Minibinder variants against a Hyphomicrobiales acylphosphatase

Target acylphosphatase: MAQASNAREQMILRGEFSAGSFVPWIEAYAHKLGLTGIIQKADSGRIELQLEGPPELVDAMEVGCLLGPIDIWVETIERTPDTEPPQHRV

Starting minibinder: MLEELIEKLKSQGFNVYLVEKEKKGKKPKIGLIIEKEGYPPIALAPNDPEISYEKLKRALKKWARLIGEENPKDLLDAMDELFYLNNQ

Every structure here, and every verdict on how a mutation affects binding, comes from computation rather than measurement.

Step 1. Q: What does Glu22Leu + Asn47Gly + Lys55Tyr do? The binder's loop residues Glu22 and Asn47 graze target Trp73 and Leu66, respectively, while its Lys55, in helix 2, forms a salt bridge with target Glu62. A: Predicted binding is essentially unchanged, so the start remains the working design. Leu22 still grazes Trp73, Gly47 has no lasting contact, and Tyr55 hydrogen-bonds to Glu62, perhaps standing in for the salt bridge.

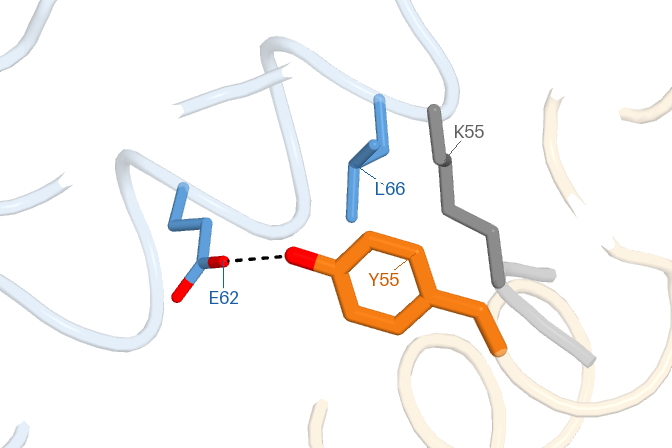
Lys55Tyr near target Glu62 and Leu66 (blue), with the old binder overlaid on the new pose, the old side chain gray and the new one orange. In every panel, a dashed line is a polar contact in that particular model; some don't hold up in repeat predictions, and the text doesn't count them.

Step 2. Q: How does Lys29Trp + Leu32Met + Ala59Val fare? In binder strand 2, Lys29 touches target Trp73 and hydrogen-bonds to the target's Val74 backbone, while Leu32 brushes target Leu67. Ala59, in helix 2, just reaches target Val63. A: The calculation favors it, and it becomes the working design. Trp29 lies against target Leu67 and Trp73, Met32 stays peripheral, and Val59 meets target Asp59, Ala60 and Val63. Added nonpolar contact may help, though this step cannot separate the three mutations.

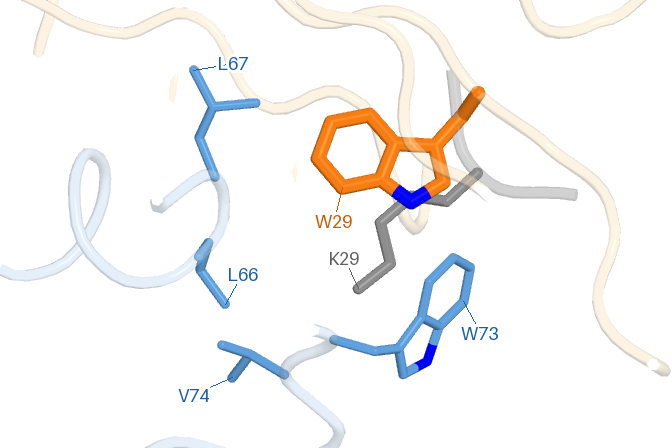
Lys29Trp beside target Leu66, Leu67, Trp73 and Val74.

Step 3. Q: What follows from Trp29Lys, which takes the binder's ring away from target Leu67 and Trp73? A: This variant is predicted to bind more tightly and is carried forward. Lys29 has no stable partner here, but binder Ile51 gains contact with target Leu66. The bulky ring may have hindered seating nearby, suggesting that the previous gain came from the other mutations.

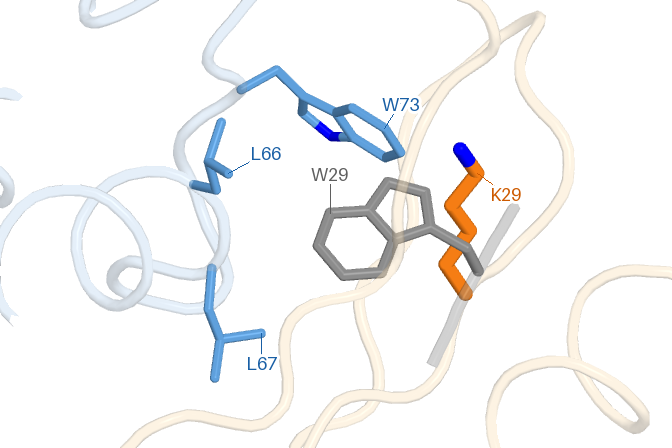
Trp29Lys with target Leu66, Leu67 and Trp73.

Step 4. Q: What about Glu22Asp + Lys23Met + Ala43Leu + Leu56Val? Binder Glu22 skims target Trp73, and Lys23 rests on that ring while pairing with target Glu16. Binder Ala43, in strand 3, and Leu56, in helix 2, touch target Val63, and the Ala43 backbone hydrogen-bonds to target Tyr29. A: Predicted binding is greatly reduced, and the set is dropped. The binder cannot be placed reliably, so contacts cannot identify the cause.

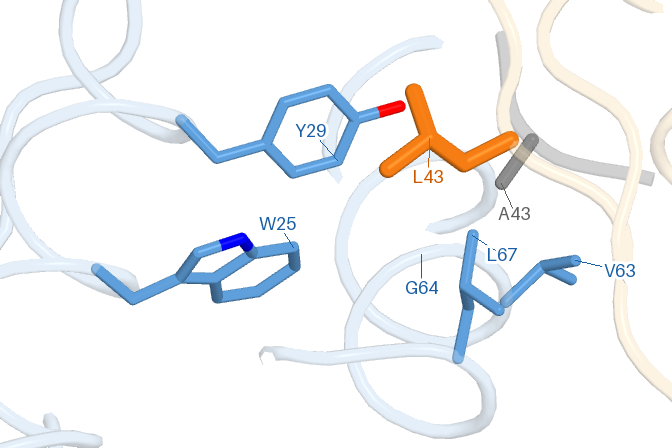
Ala43Leu among target Trp25, Tyr29, Val63, Gly64 and Leu67.

Step 5. Q: What does Val59Ala do alone, where the binder's valine meets target Asp59 and Val63? A: It is strongly disfavored, so valine stays. Alanine keeps only Asp59, and binder Ala43 also loses target Val63. In this setting, valine's extra methyl groups seem to help seat helix 2 against the target's helix.

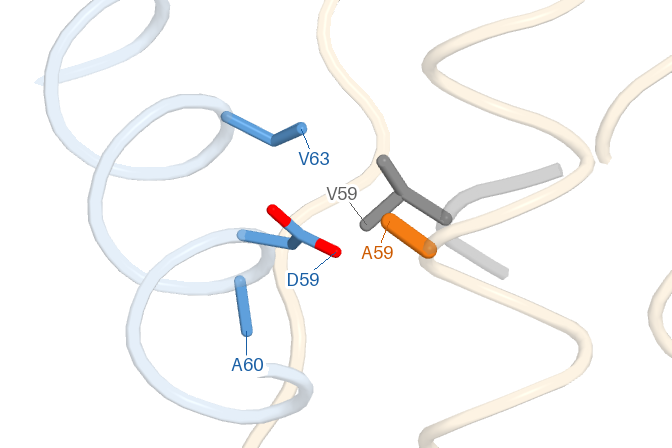
Val59Ala facing target Asp59, Ala60 and Val63.

Step 6. Q: How does the calculation treat Asp48Asn, at a binder loop position lightly touching target Val74 and Glu75? A: It finds little difference, and Asp48 is retained. Asparagine makes no persistent contact, which suggests that the charge at this edge matters little.

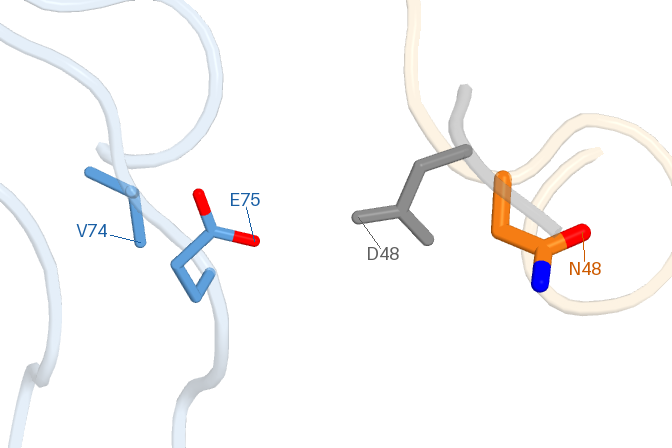
Asp48Asn near target Val74 and Glu75.

Step 7. Q: What happens with Pro40Met, where the binder's loop proline sits against target Leu33 and Leu57? A: Predicted binding stays level, and the working design keeps proline. Methionine touches the same leucines, so either nonpolar side chain appears adequate.

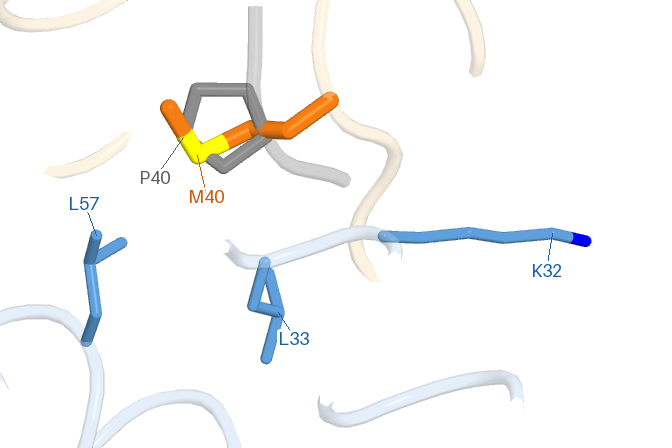
Pro40Met beside target Lys32, Leu33 and Leu57.

Step 8. Q: And Lys23His? This binder loop lysine lies along target Trp73 and forms a salt bridge with target Glu16. A: The mutation is expected to be neutral and is not adopted. Histidine touches both residues without the salt bridge, so covering them may matter more than pairing charges.

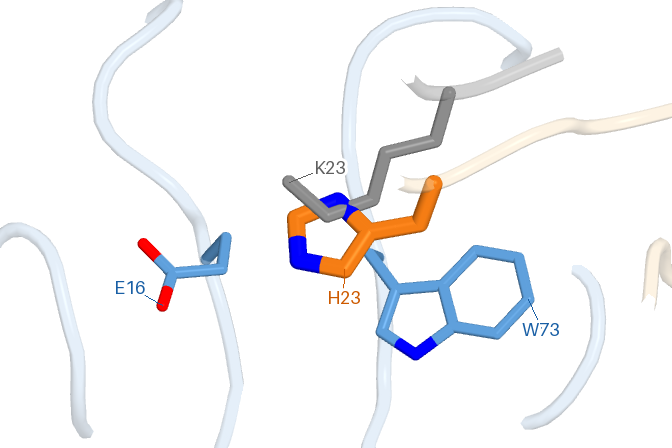
Lys23His with target Glu16 and Trp73.

Step 9. Q: What comes of Lys23Ala + Ile33Val + Ile42Phe + Ala45Pro? Binder Lys23 meets target Glu16 and Trp73. From the binder's strands, Ile33 touches target Tyr29 and Leu67 and Ile42 touches target Ala60, while its loop residue Ala45 touches target Leu66. A: Predicted binding is about the same, and the working design stands. Ala23 loses Glu16 and Val33 only grazes Leu67, but Phe42 adds target Val63 and Pro45 spans target Val63, Leu66 and Leu67. Gains and losses may cancel.

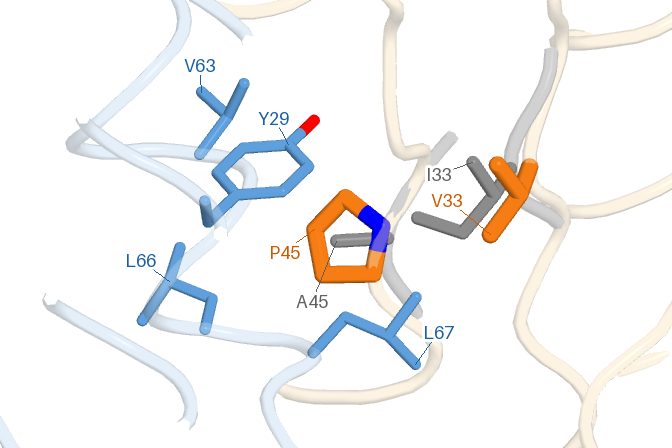
Ala45Pro and Ile33Val around target Tyr29, Val63, Leu66 and Leu67.

Step 10. Q: How does Met32Val + Ile33Val + Lys55Gln compare? Binder Met32 brushes target Leu67, Ile33 contacts target Tyr29 and Leu67, and Lys55 pairs with target Glu62 near the target's like-charged Arg79. A: It is expected to hurt badly and is set aside. Val32 has no regular contact and Val33 scarcely reaches Leu67, while Gln55 hydrogen-bonds to Glu62 and touches target Val63. Shortening two strand residues while giving up a salt bridge may be too much at once.

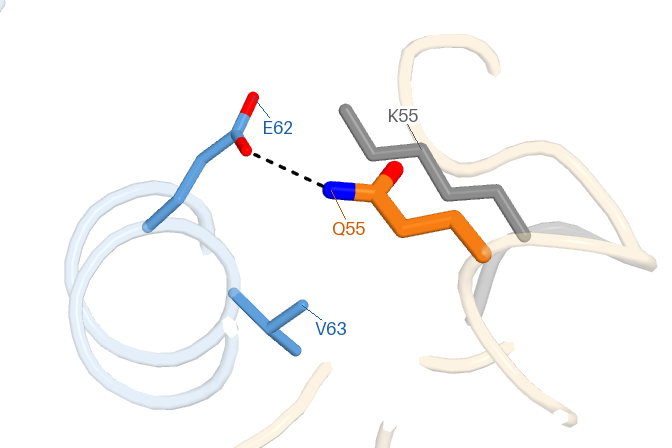
Lys55Gln near target Glu62 and Val63.

Step 11. Q: What does Lys23Ala do by itself, at the binder's contact with target Glu16 and Trp73? A: The variant is predicted to bind far more weakly, so lysine remains. Alanine touches only Trp73. Since histidine is tolerated, reaching Glu16 probably matters, and the accompanying mutations in step 9 may have compensated.

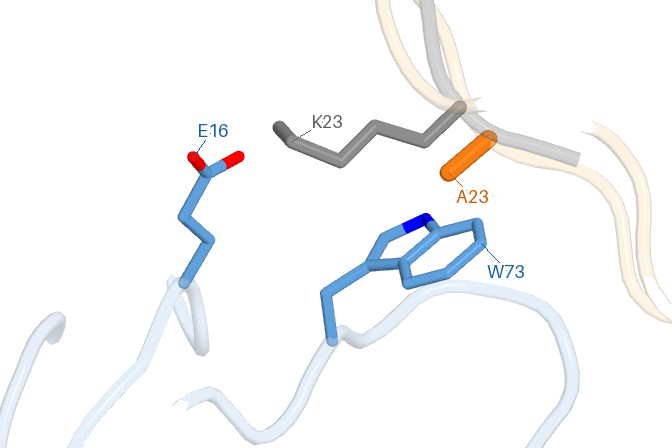
Lys23Ala beside target Glu16 and Trp73.

Step 12. Q: What is the effect of Val19Tyr + Lys23Ala + Ala45Pro? Binder Val19, in strand 1, touches target Leu67, Lys23 meets target Glu16 and Trp73, and Ala45 meets target Leu66. A: The calculation strongly disfavors the trio, which is discarded. No trustworthy arrangement of the complex emerges. The shortened residue 23 or crowding by tyrosine could contribute, but both are conjecture.

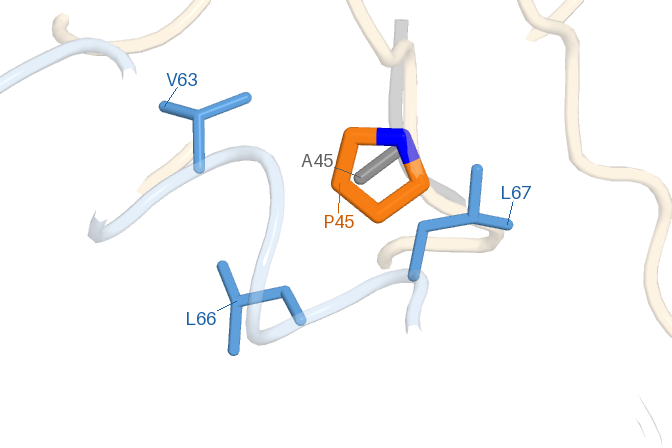
Ala45Pro with target Val63, Leu66 and Leu67.

Step 13. Q: How does Pro41Trp fare, where the binder's loop rests on target Tyr29, Lys32 and Leu33? A: Predicted binding is reduced, and proline is kept. Tryptophan retains Tyr29 and Lys32 but loses Leu33, and binder Ala43 leaves target Val63. A compact ring probably fits this helix surface better.

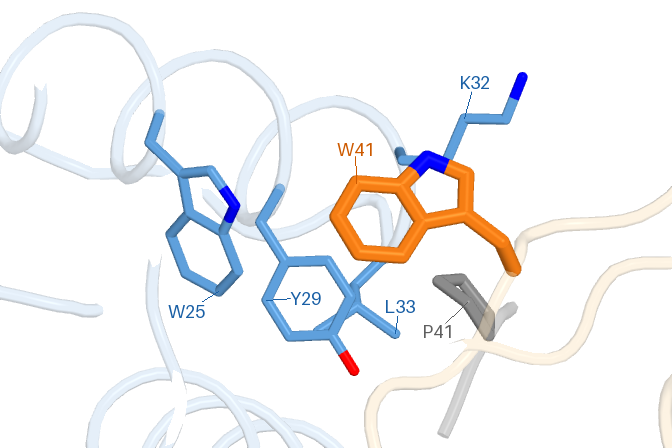
Pro41Trp among target Trp25, Tyr29, Lys32 and Leu33.

Step 14. Q: What about Ile51Val + Leu56Gln? The binder's loop residue Ile51 touches target Leu66, and its Leu56 touches target Val63. A: The pair is expected to help and enters the working design. Val51 reaches target Glu62 as well as Leu66, and Gln56 keeps Val63. Binder Lys29 gains a hydrogen bond to the Leu66 backbone, and the binder's Pro41 backbone gains one to target Tyr29. The interface may settle better, though neither mutation is tested alone.

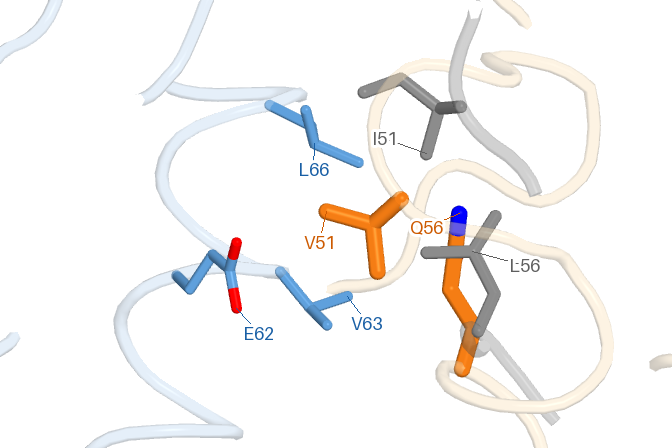
Ile51Val and Leu56Gln facing target Glu62, Val63 and Leu66.

Step 15. Q: What does Val59Ala do now, with the binder's valine against target Asp59, Ala60 and Val63? A: Weaker binding is predicted, and valine stays. Alanine only skims target Glu56, Asp59 and Ala60, probably leaving space unfilled near Val63.

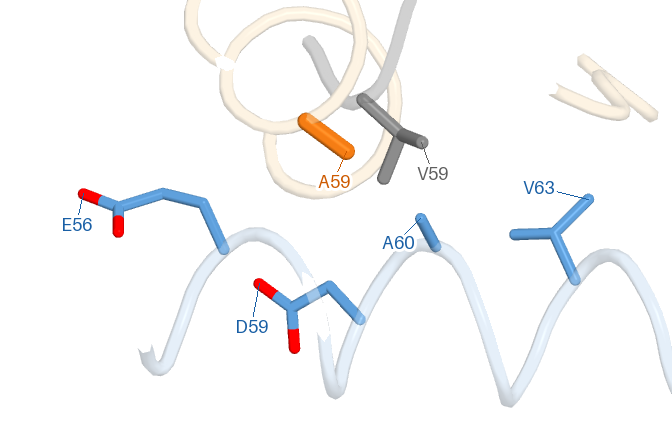
Val59Ala near target Glu56, Asp59, Ala60 and Val63.

Step 16. Q: What follows from Ala45Ile, at the binder's loop contact with target Leu66? A: Predicted binding falls sharply, so the working design is unchanged. Isoleucine adds target Leu67, but binder Ile42, Ala43 and Leu44 lose their respective links to target Ala60, Tyr29 and Val63. In this setting, the added bulk may displace strand 3.

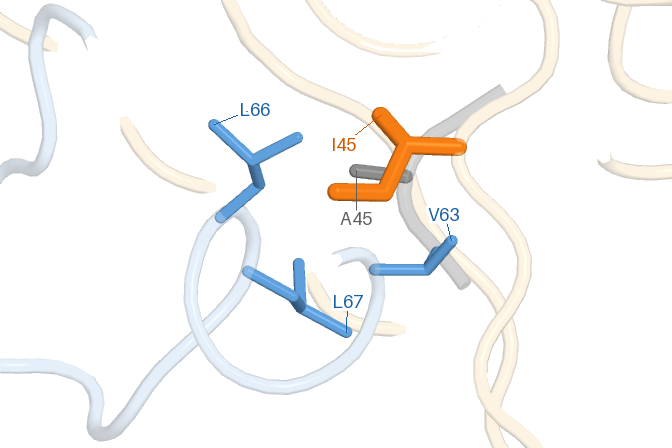
Ala45Ile beside target Val63, Leu66 and Leu67.

Step 17. Q: How does Ala45Ile + Glu50Lys + Val59Ala + Lys62Ala fare? Binder Ala45 touches target Leu66, and loop residue Glu50 touches target Leu66 and Thr76 and hydrogen-bonds to the target's Ile77 backbone. In binder helix 2, Val59 meets target Asp59, Ala60 and Val63, and Lys62 meets target Glu56. A: Predicted binding is improved, and all four are kept. Ile45 covers target Val63, Leu66 and Leu67, while Lys50 just reaches Thr76. Ala59 rests on target Asp59 and Ala60, and Ala62 on target Glu56 and Leu57. Ala45Ile and Val59Ala are each disfavored alone, so the mutations appear interdependent. Perhaps a slimmer helix face lets the binder shift to accommodate isoleucine.

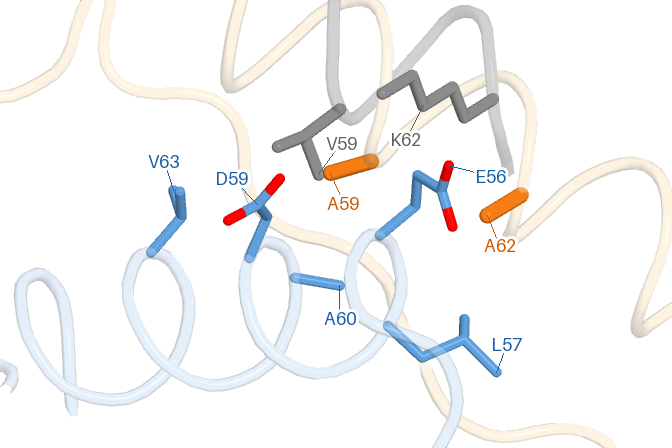
Val59Ala and Lys62Ala opposite target Glu56, Leu57, Asp59, Ala60 and Val63.

The best design overall comes from step 17 and is predicted to bind far more tightly than the start, with a confidently modelled interface. It carries Leu32Met + Ala45Ile + Glu50Lys + Ile51Val + Leu56Gln + Lys62Ala.

Final minibinder: MLEELIEKLKSQGFNVYLVEKEKKGKKPKIGMIIEKEGYPPIALIPNDPKVSYEKQKRALKAWARLIGEENPKDLLDAMDELFYLNNQ

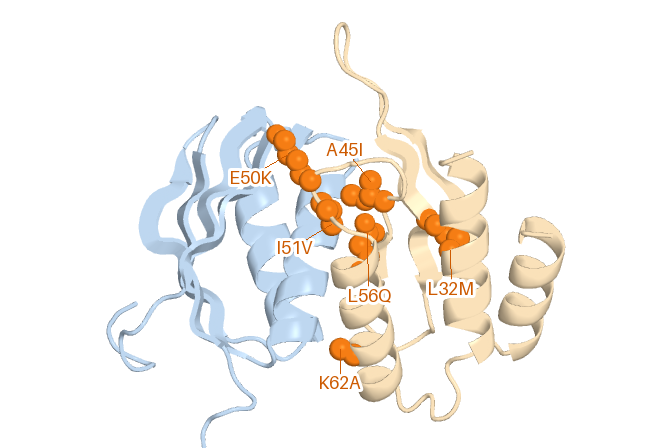
The whole final complex, with the target pale blue, the binder pale orange and side chains that differ from the start as orange spheres.

The predictions favor nonpolar cover for target Val63, Leu66 and Leu67, supplied by binder Val19, Ile33, Ala43, Ile45 and Val51, along with a compact binder Pro41 against target Tyr29. Polar contacts surround this patch: binder Lys21 and Lys29 hydrogen-bond to the target's backbone, while binder Lys26, Lys55 and Arg58 pair with target Glu75, Glu62 and Asp59. Binder position 23 is well served by lysine or histidine, each large enough to reach both target Glu16 and Trp73.

The calculation disfavors tryptophan at binder positions 29 and 41, and alanine at 23 without compensating mutations. It also suggests choosing side-chain sizes together. Binder Ala45 with Val59 is favored over changing either to Ile45 or Ala59 alone, yet Ile45 with Ala59 comes out ahead when Lys50 and Ala62 accompany them.